User: What surface of the target does this binder cover? The target is ArsD, the arsenical resistance operon repressor from Bacillaceae.

Target sequence: MKNKVEIFDPALCCPTGVCGTDVNPELTKIARLVSVLSGMGYDVKRYNLAQEAMHFSTNPDVIKLMDTEGVESLPAVVVDGELVFSGRYPTITEFAQWFEMEDSELREKMKTPKKTLNML

Starting binder, 70 residues: GSAKSEEIRALIAALSSTIRVTINIIRNAAAAADDDDDDDADDEIRKILKGAIRILRILYKEIKKKLDDA

The two are predicted to dock like this:
Amino acid sequence: MKNKVEIFDPALCCPTGVCGTDVNPELTKIARLVSVLSGMGYDVKRYNLAQEAMHFSTNPDVIKLMDTEGVESLPAVVVDGELVFSGRYPTITEFAQWFEMEDSELREKMKTPKKTLNML
Amino acid sequence: GSAKSEEIRALIAALSSTIRVTINIIRNAAAAADDDDDDDADDEIRKILKGAIRILRILYKEIKKKLDDA
């Protein structure tokens, strides 16, 4: 079982996936997924380049990625200190594998609605 | 329109945040100079500063690139 997943977001990343009237489905999905996993007790963190540069400055693999491929290479995904991929967010299946849970279990947790007044 | 300006402003914010972190590390290291002989702590501070300076270079290059494309 993996212990820690760290996601290094670009500076313009809207953490909720909702930026004014624009909705980015991938960002909305990862925001919910990180919230669900954190609520289950798993160590999943996101760092934004504009606010949390310290975490970037202490990770040589992330610095090397940015230096060679630019800031557009983000997000960078680090699992237990190892950069595993970049340019996309992890899938539900990848998180389920890392934390040794059934894919269906995590998908079911994701179906719990985070609805507001607009769903009435 | 403003999409390029928002990208540049976000990169400037990242630059400012990185500068502030770098200055704070230097200031705290200077204030904590009680003749501590722990070479591992000094090496860790040097690695953090080196990483921060590298990020400053990357951000500057990206900002310049976006300004030149305007």

Reply: It covers a largely nonpolar patch with an acidic edge. Binder helix 1 lies against target loop residues A11, L12, L49 and A50 and reaches M54. Helix 2 covers target S57, I63, M66 and V71, and forms salt bridges with D67 and E72. All structures and binding effects here are computed, not measured. The starting binder is our first reference.

User: In the first round, binder E goes to R at position 6, K to R at 47, A to K at 52 and R to Q at 57. Does that favour binding or disfavour it?

Reply: The prediction disfavours it. These residues only graze target L12, S57 and D67, and the variant has no reliable pose, so contacts leave the loss unexplained.

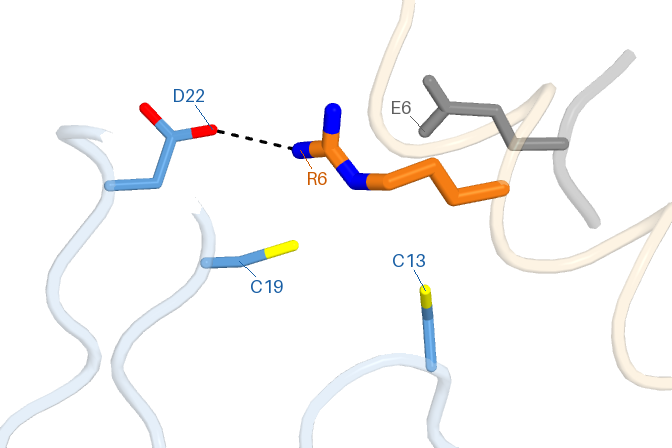
E to R at position 6 near target C13, C19 and D22, with the old side chain gray, the new one orange and target residues blue. In every panel, a dashed line is a polar contact in that particular model; a bond that most other predictions lack is treated as absent in the text.

User: Rate E to W at positions 6 and 7, I to W at 58 and K to Y at 66.

Reply: Harmful, by prediction. Binder E7 rests on target L12, I58 on M66 and D67, and K66 pairs with E72. The variant cannot be placed confidently. The rings may crowd the interface, and tyrosine lacks the charge for that salt bridge.

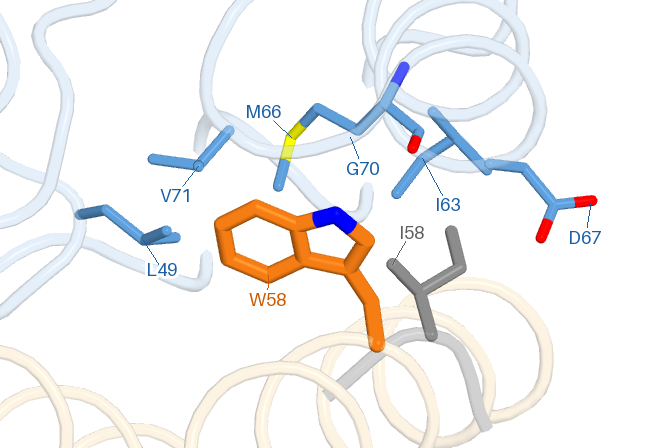
I to W at position 58, near target I63, M66 and D67.

User: How do T to D at position 18 and G to L at 51 look?

Reply: Poor; predicted binding deteriorates, with no dependable pose. Binder T18 skims target A53, and G51 skims S57 and I63. Charge or bulk may fit badly in those gaps.

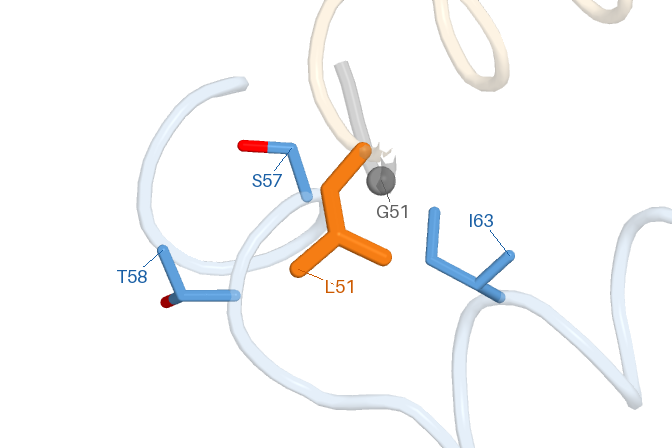
G to L at position 51, near target S57, T58 and I63.

User: Do I to L at position 48 and I to R at 55 favour binding?

Reply: They are predicted to disfavour it, and the pose becomes uncertain. Binder I48 touches target T58, while I55 sits against F56, S57 and I63. Burying arginine's charge there is a plausible cost.

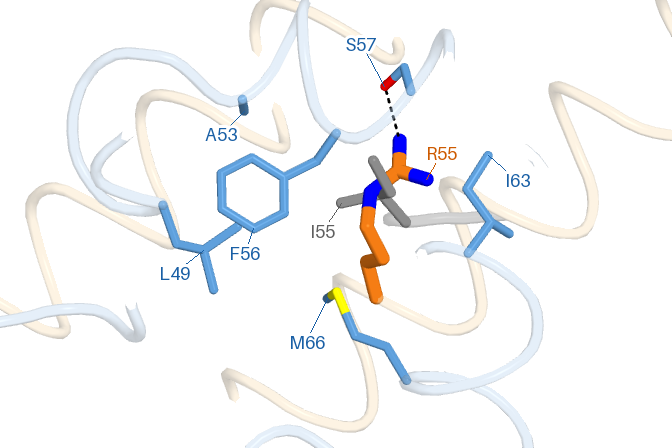
I to R at position 55, near target F56, S57 and I63.

User: Rate G to D at position 51, I to V at 55, L to G at 59 and E to L at 62.

Reply: Most likely harmful in the model, which finds no convincing pose. The binder loses an unfavourable charge near target E72, but valine offers less surface to I63, and glycine gives up a light touch on L49 and V71 and may loosen the helix. The starting binder remains the reference.

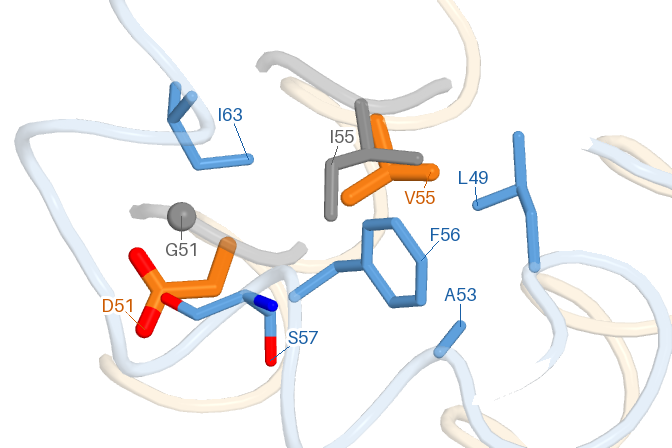
I to V at position 55 and G to D at 51, near target F56, S57 and I63.

User: How do I to L at position 55, K to R at 61 and E to A at 62 look?

Reply: Very promising: predicted binding improves greatly, and this becomes the reference. Binder L55 keeps target S57 and I63 and trades F56 for L49, A53 and M66. Leucine branches farther from the backbone than isoleucine, which may suit this hollow. Binder R61 forms a salt bridge and a backbone hydrogen bond with target D67, where lysine had no lasting contact. A62 still touches target V71, without a negative charge beside E72. Binder L59 also settles against target L49. Any of the three mutations could contribute.

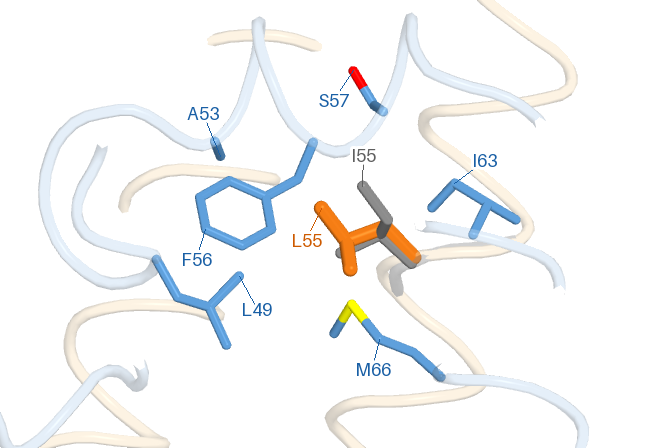
I to L at position 55, among target L49, A53, F56, S57, I63 and M66.

User: Do A to P at position 13, R to G at 57, L to F at 59 and R to A at 61 favour binding?

Reply: The prediction strongly disfavours them and gives no trustworthy pose. Alanine cannot keep the binder's R61 bridge to target D67, and phenylalanine may overfill the space by target L49. Proline and glycine also tend to destabilise helices.

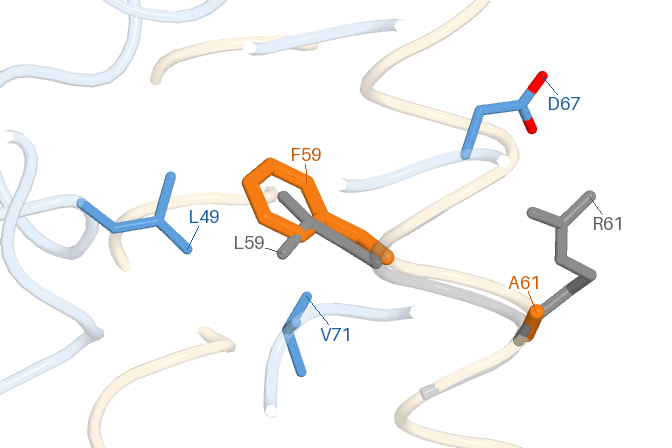
L to F at position 59 and R to A at 61, near target L49, D67 and V71.

User: Rate A to M at position 13 and I to M at 48.

Reply: Beneficial, by prediction, so both enter the reference. The contacts do not show why: binder M13 brushes target A50 just as alanine did, and M48 loses isoleucine's steady contact with target M54 and T58.

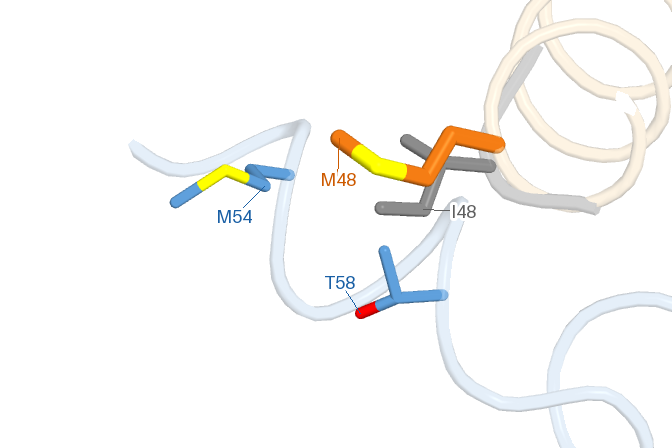
I to M at position 48, near target M54 and T58.

User: How do E to F at position 7, R to Y at 54, I to N at 58 and K to N at 66 look?

Reply: Very poor; predicted binding falls sharply and the pose is unresolved. The binder loses the charges that pair with target D67 from position 54 and E72 from 66. Polar asparagine also replaces the isoleucine covering target I63 and M66.

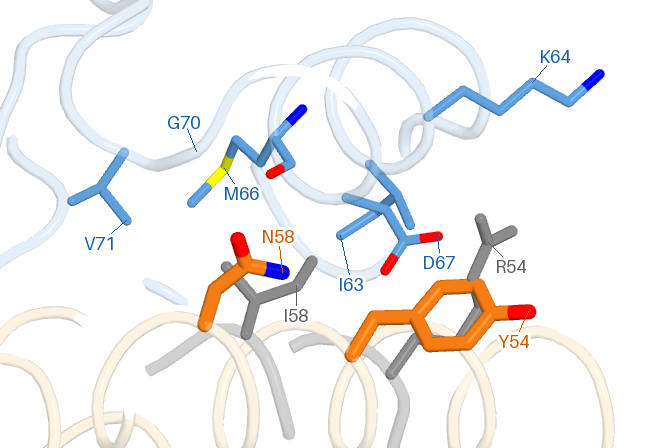
I to N at position 58 and R to Y at 54, near target I63, M66 and D67.

User: Do A to K at position 10, L to S at 55, I to M at 58 and L to D at 59 favour binding?

Reply: They are predicted to disfavour it heavily, with no clear pose. Binder L55 and L59 both meet target L49, and L55 also reaches I63 and M66. Serine and aspartate probably strip away that nonpolar core.

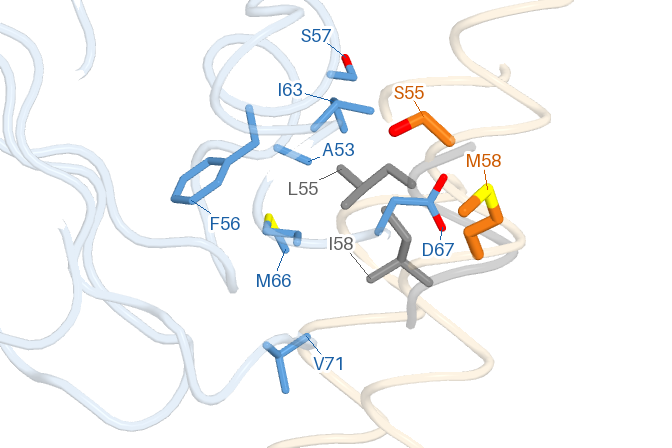
L to S at position 55 and I to M at 58, overlaid on the earlier design's pose near target A53, I63 and M66.

User: Rate A to D at position 10, R to Y at 54 and I to L at 58.

Reply: Very harmful, the model suggests, and the placement is again uncertain. Aspartate brings charge to where binder A10 meets nonpolar target A11 and L12, while tyrosine removes a salt bridge to D67. Either could matter, as could reshaping position 58.

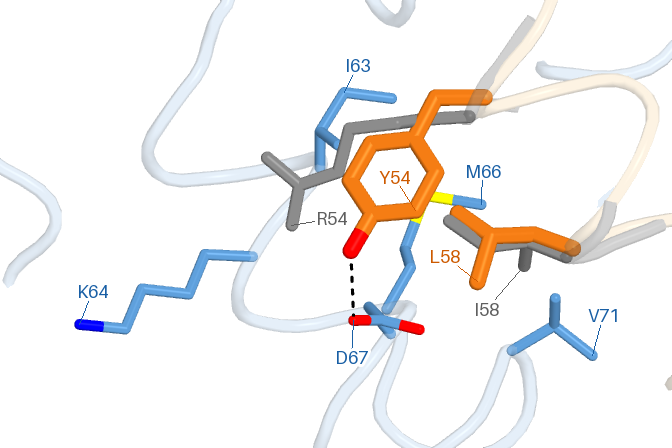
I to L at position 58 and R to Y at 54, near target I63, M66 and D67.

User: How do S to T at position 17, V to D at 21, E to R at 44 and K to R at 50 look?

Reply: Promising: computed binding improves, and all four join the reference. Where serine only skimmed the target, binder T17 hydrogen-bonds to the backbone of A50 and rests on A53. Binder D21 gives up valine's contact with target A53 but stays against M54 and hydrogen-bonds to its backbone. Binder I25 and M48 also close on that methionine. Positions 44 and 50 make no stable contact before or after, so the hydrogen bonds are a plausible but unisolated cause.

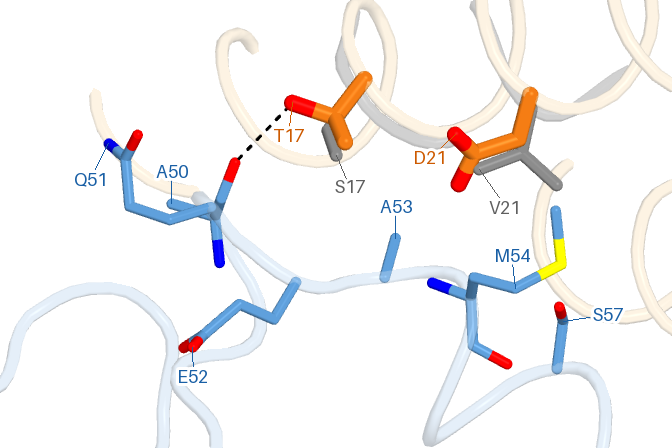
S to T at position 17 and V to D at 21, near target A50, A53 and M54.

User: Do A to P at position 10, A to G at 52, I to L at 58 and R to N at 61 favour binding?

Reply: The prediction disfavours them. Binder P10 adds contact with target C13, and G52 still grazes S57. However, L58 no longer reaches target I63, and N61 loses the bridge to D67. Those losses, perhaps with weakened helices, seem to outweigh the gain.

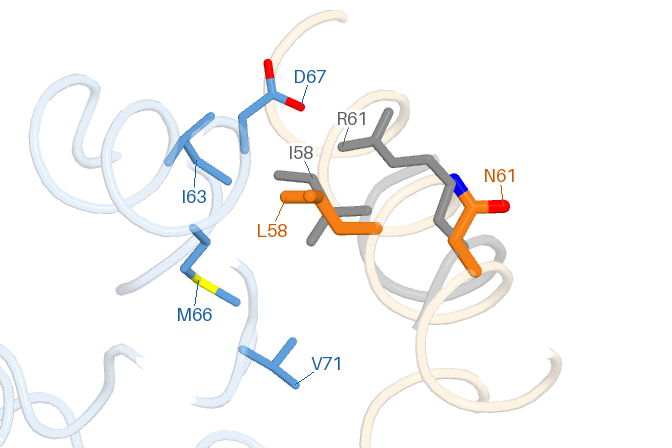
I to L at position 58 and R to N at 61, near target I63, M66 and D67.

User: Rate A to W at position 14 and L to F at 59.

Reply: Very harmful, by prediction. Binder A14 fits against target L49 and A50; tryptophan instead spans A11, L49 and V71. Binder F59 and L55 both lose target L49, and K66 loses E72. Despite new contacts at target C13 and C19, the rings appear to wedge helix 2 away.

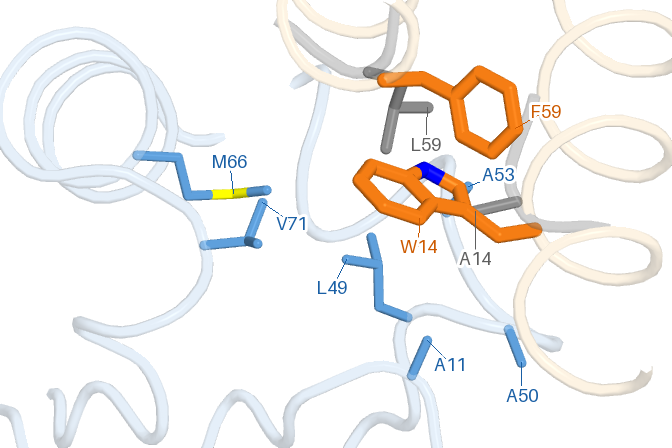
A to W at position 14 and L to F at 59, near target A11, L49 and V71.

User: How do A to N at position 10 and T to A at 18 look?

Reply: Unremarkable, with predicted binding about unchanged, so the reference stays. Binder N10 keeps target A11 and L12, adds C13 and hydrogen-bonds to the A11 backbone. Position 18 only brushes target A53 either way. The new bond may merely repay the cost of shedding water.

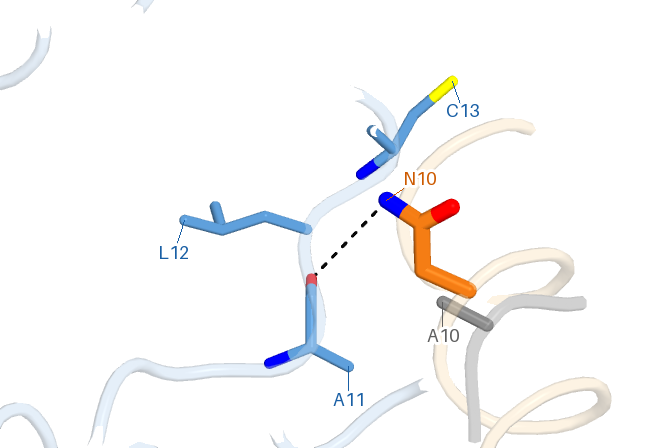
A to N at position 10, beside target A11, L12 and C13.

User: Does A to N at position 10 favour binding when joined by T to I at 22 and L to I at 59?

Reply: It makes little predicted difference, and none is kept. Binder N10 makes the same backbone bond, and position 22 stays clear of the target. Binder I59 only grazes target L49, and I58 loses I63, so small gains and losses may cancel.

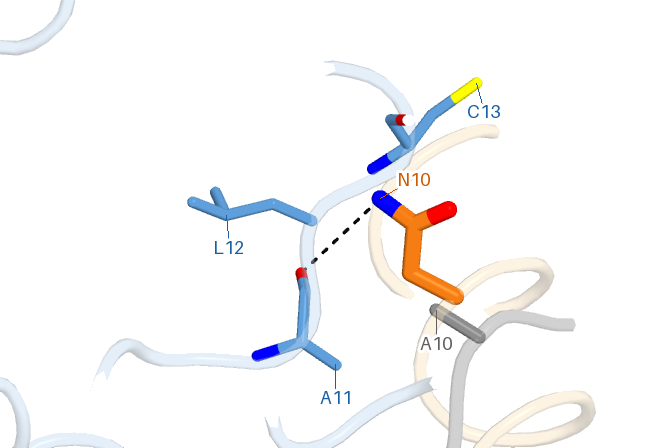
A to N at position 10, with target A11, L12 and C13.

User: Rate T to W at position 18, R to T at 20, G to L at 51 and I to N at 58.

Reply: Very harmful in the model. Binder W18 gains contact with target A53, M54 and S57, and L51 with S57 and I63, while position 20 remains unengaged. Binder N58 hydrogen-bonds to target D67 but loses I63. The backbone bonds from binder T17 and D21 both disappear, suggesting that the added bulk displaces helix 1.

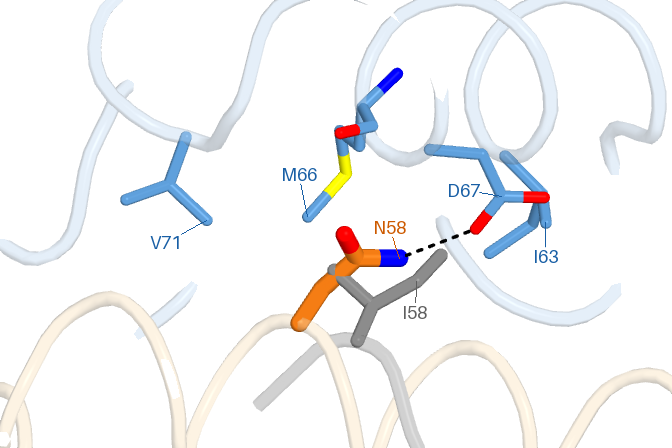
I to N at position 58, near target I63, M66 and D67.

User: Which design comes out best?

Reply: The reference from round 12, which also carries the mutations from rounds 6 and 8. Its predicted binding is far better than the starting binder's, and its modelled interface is confident.

Final sequence: GSAKSEEIRALIMALSTTIRDTINIIRNAAAAADDDDDDDADDRIRKMLRGAIRLLRILYRAIKKKLDDA

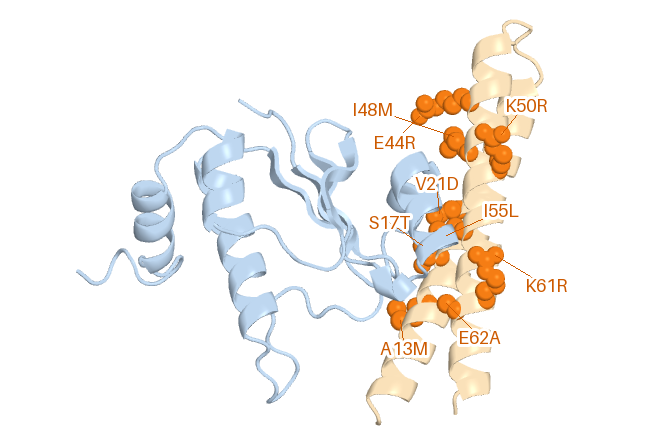
The final complex, with the target pale blue, the binder pale orange and side chains that differ from the start as orange spheres.

User: What does this target want from a binder?

Reply: The predictions favour a snug nonpolar core: binder L55, I58 and L59 over target L49, A53, I63 and M66. At the acidic edge they favour positive side chains, with binder R54 and R61 facing target D67 and K66 facing E72, and a small, uncharged A62 against V71.

On helix 1, they favour a small A14 against target L49 and A50, and alanine or asparagine at 10 beside A11 and L12. Short polar side chains, binder T17 and D21, suit the backbone of target A50 and M54, with binder I25 and M48 also covering M54.

Most mutations come in groups, so individual effects remain inferences. The patterns the predictions disfavour are polar or charged residues in the core, loss of the salt bridges, proline or added glycine in the helices, and bulky side chains at binder positions 14, 18, 51 and 59, even when that bulk makes new contacts.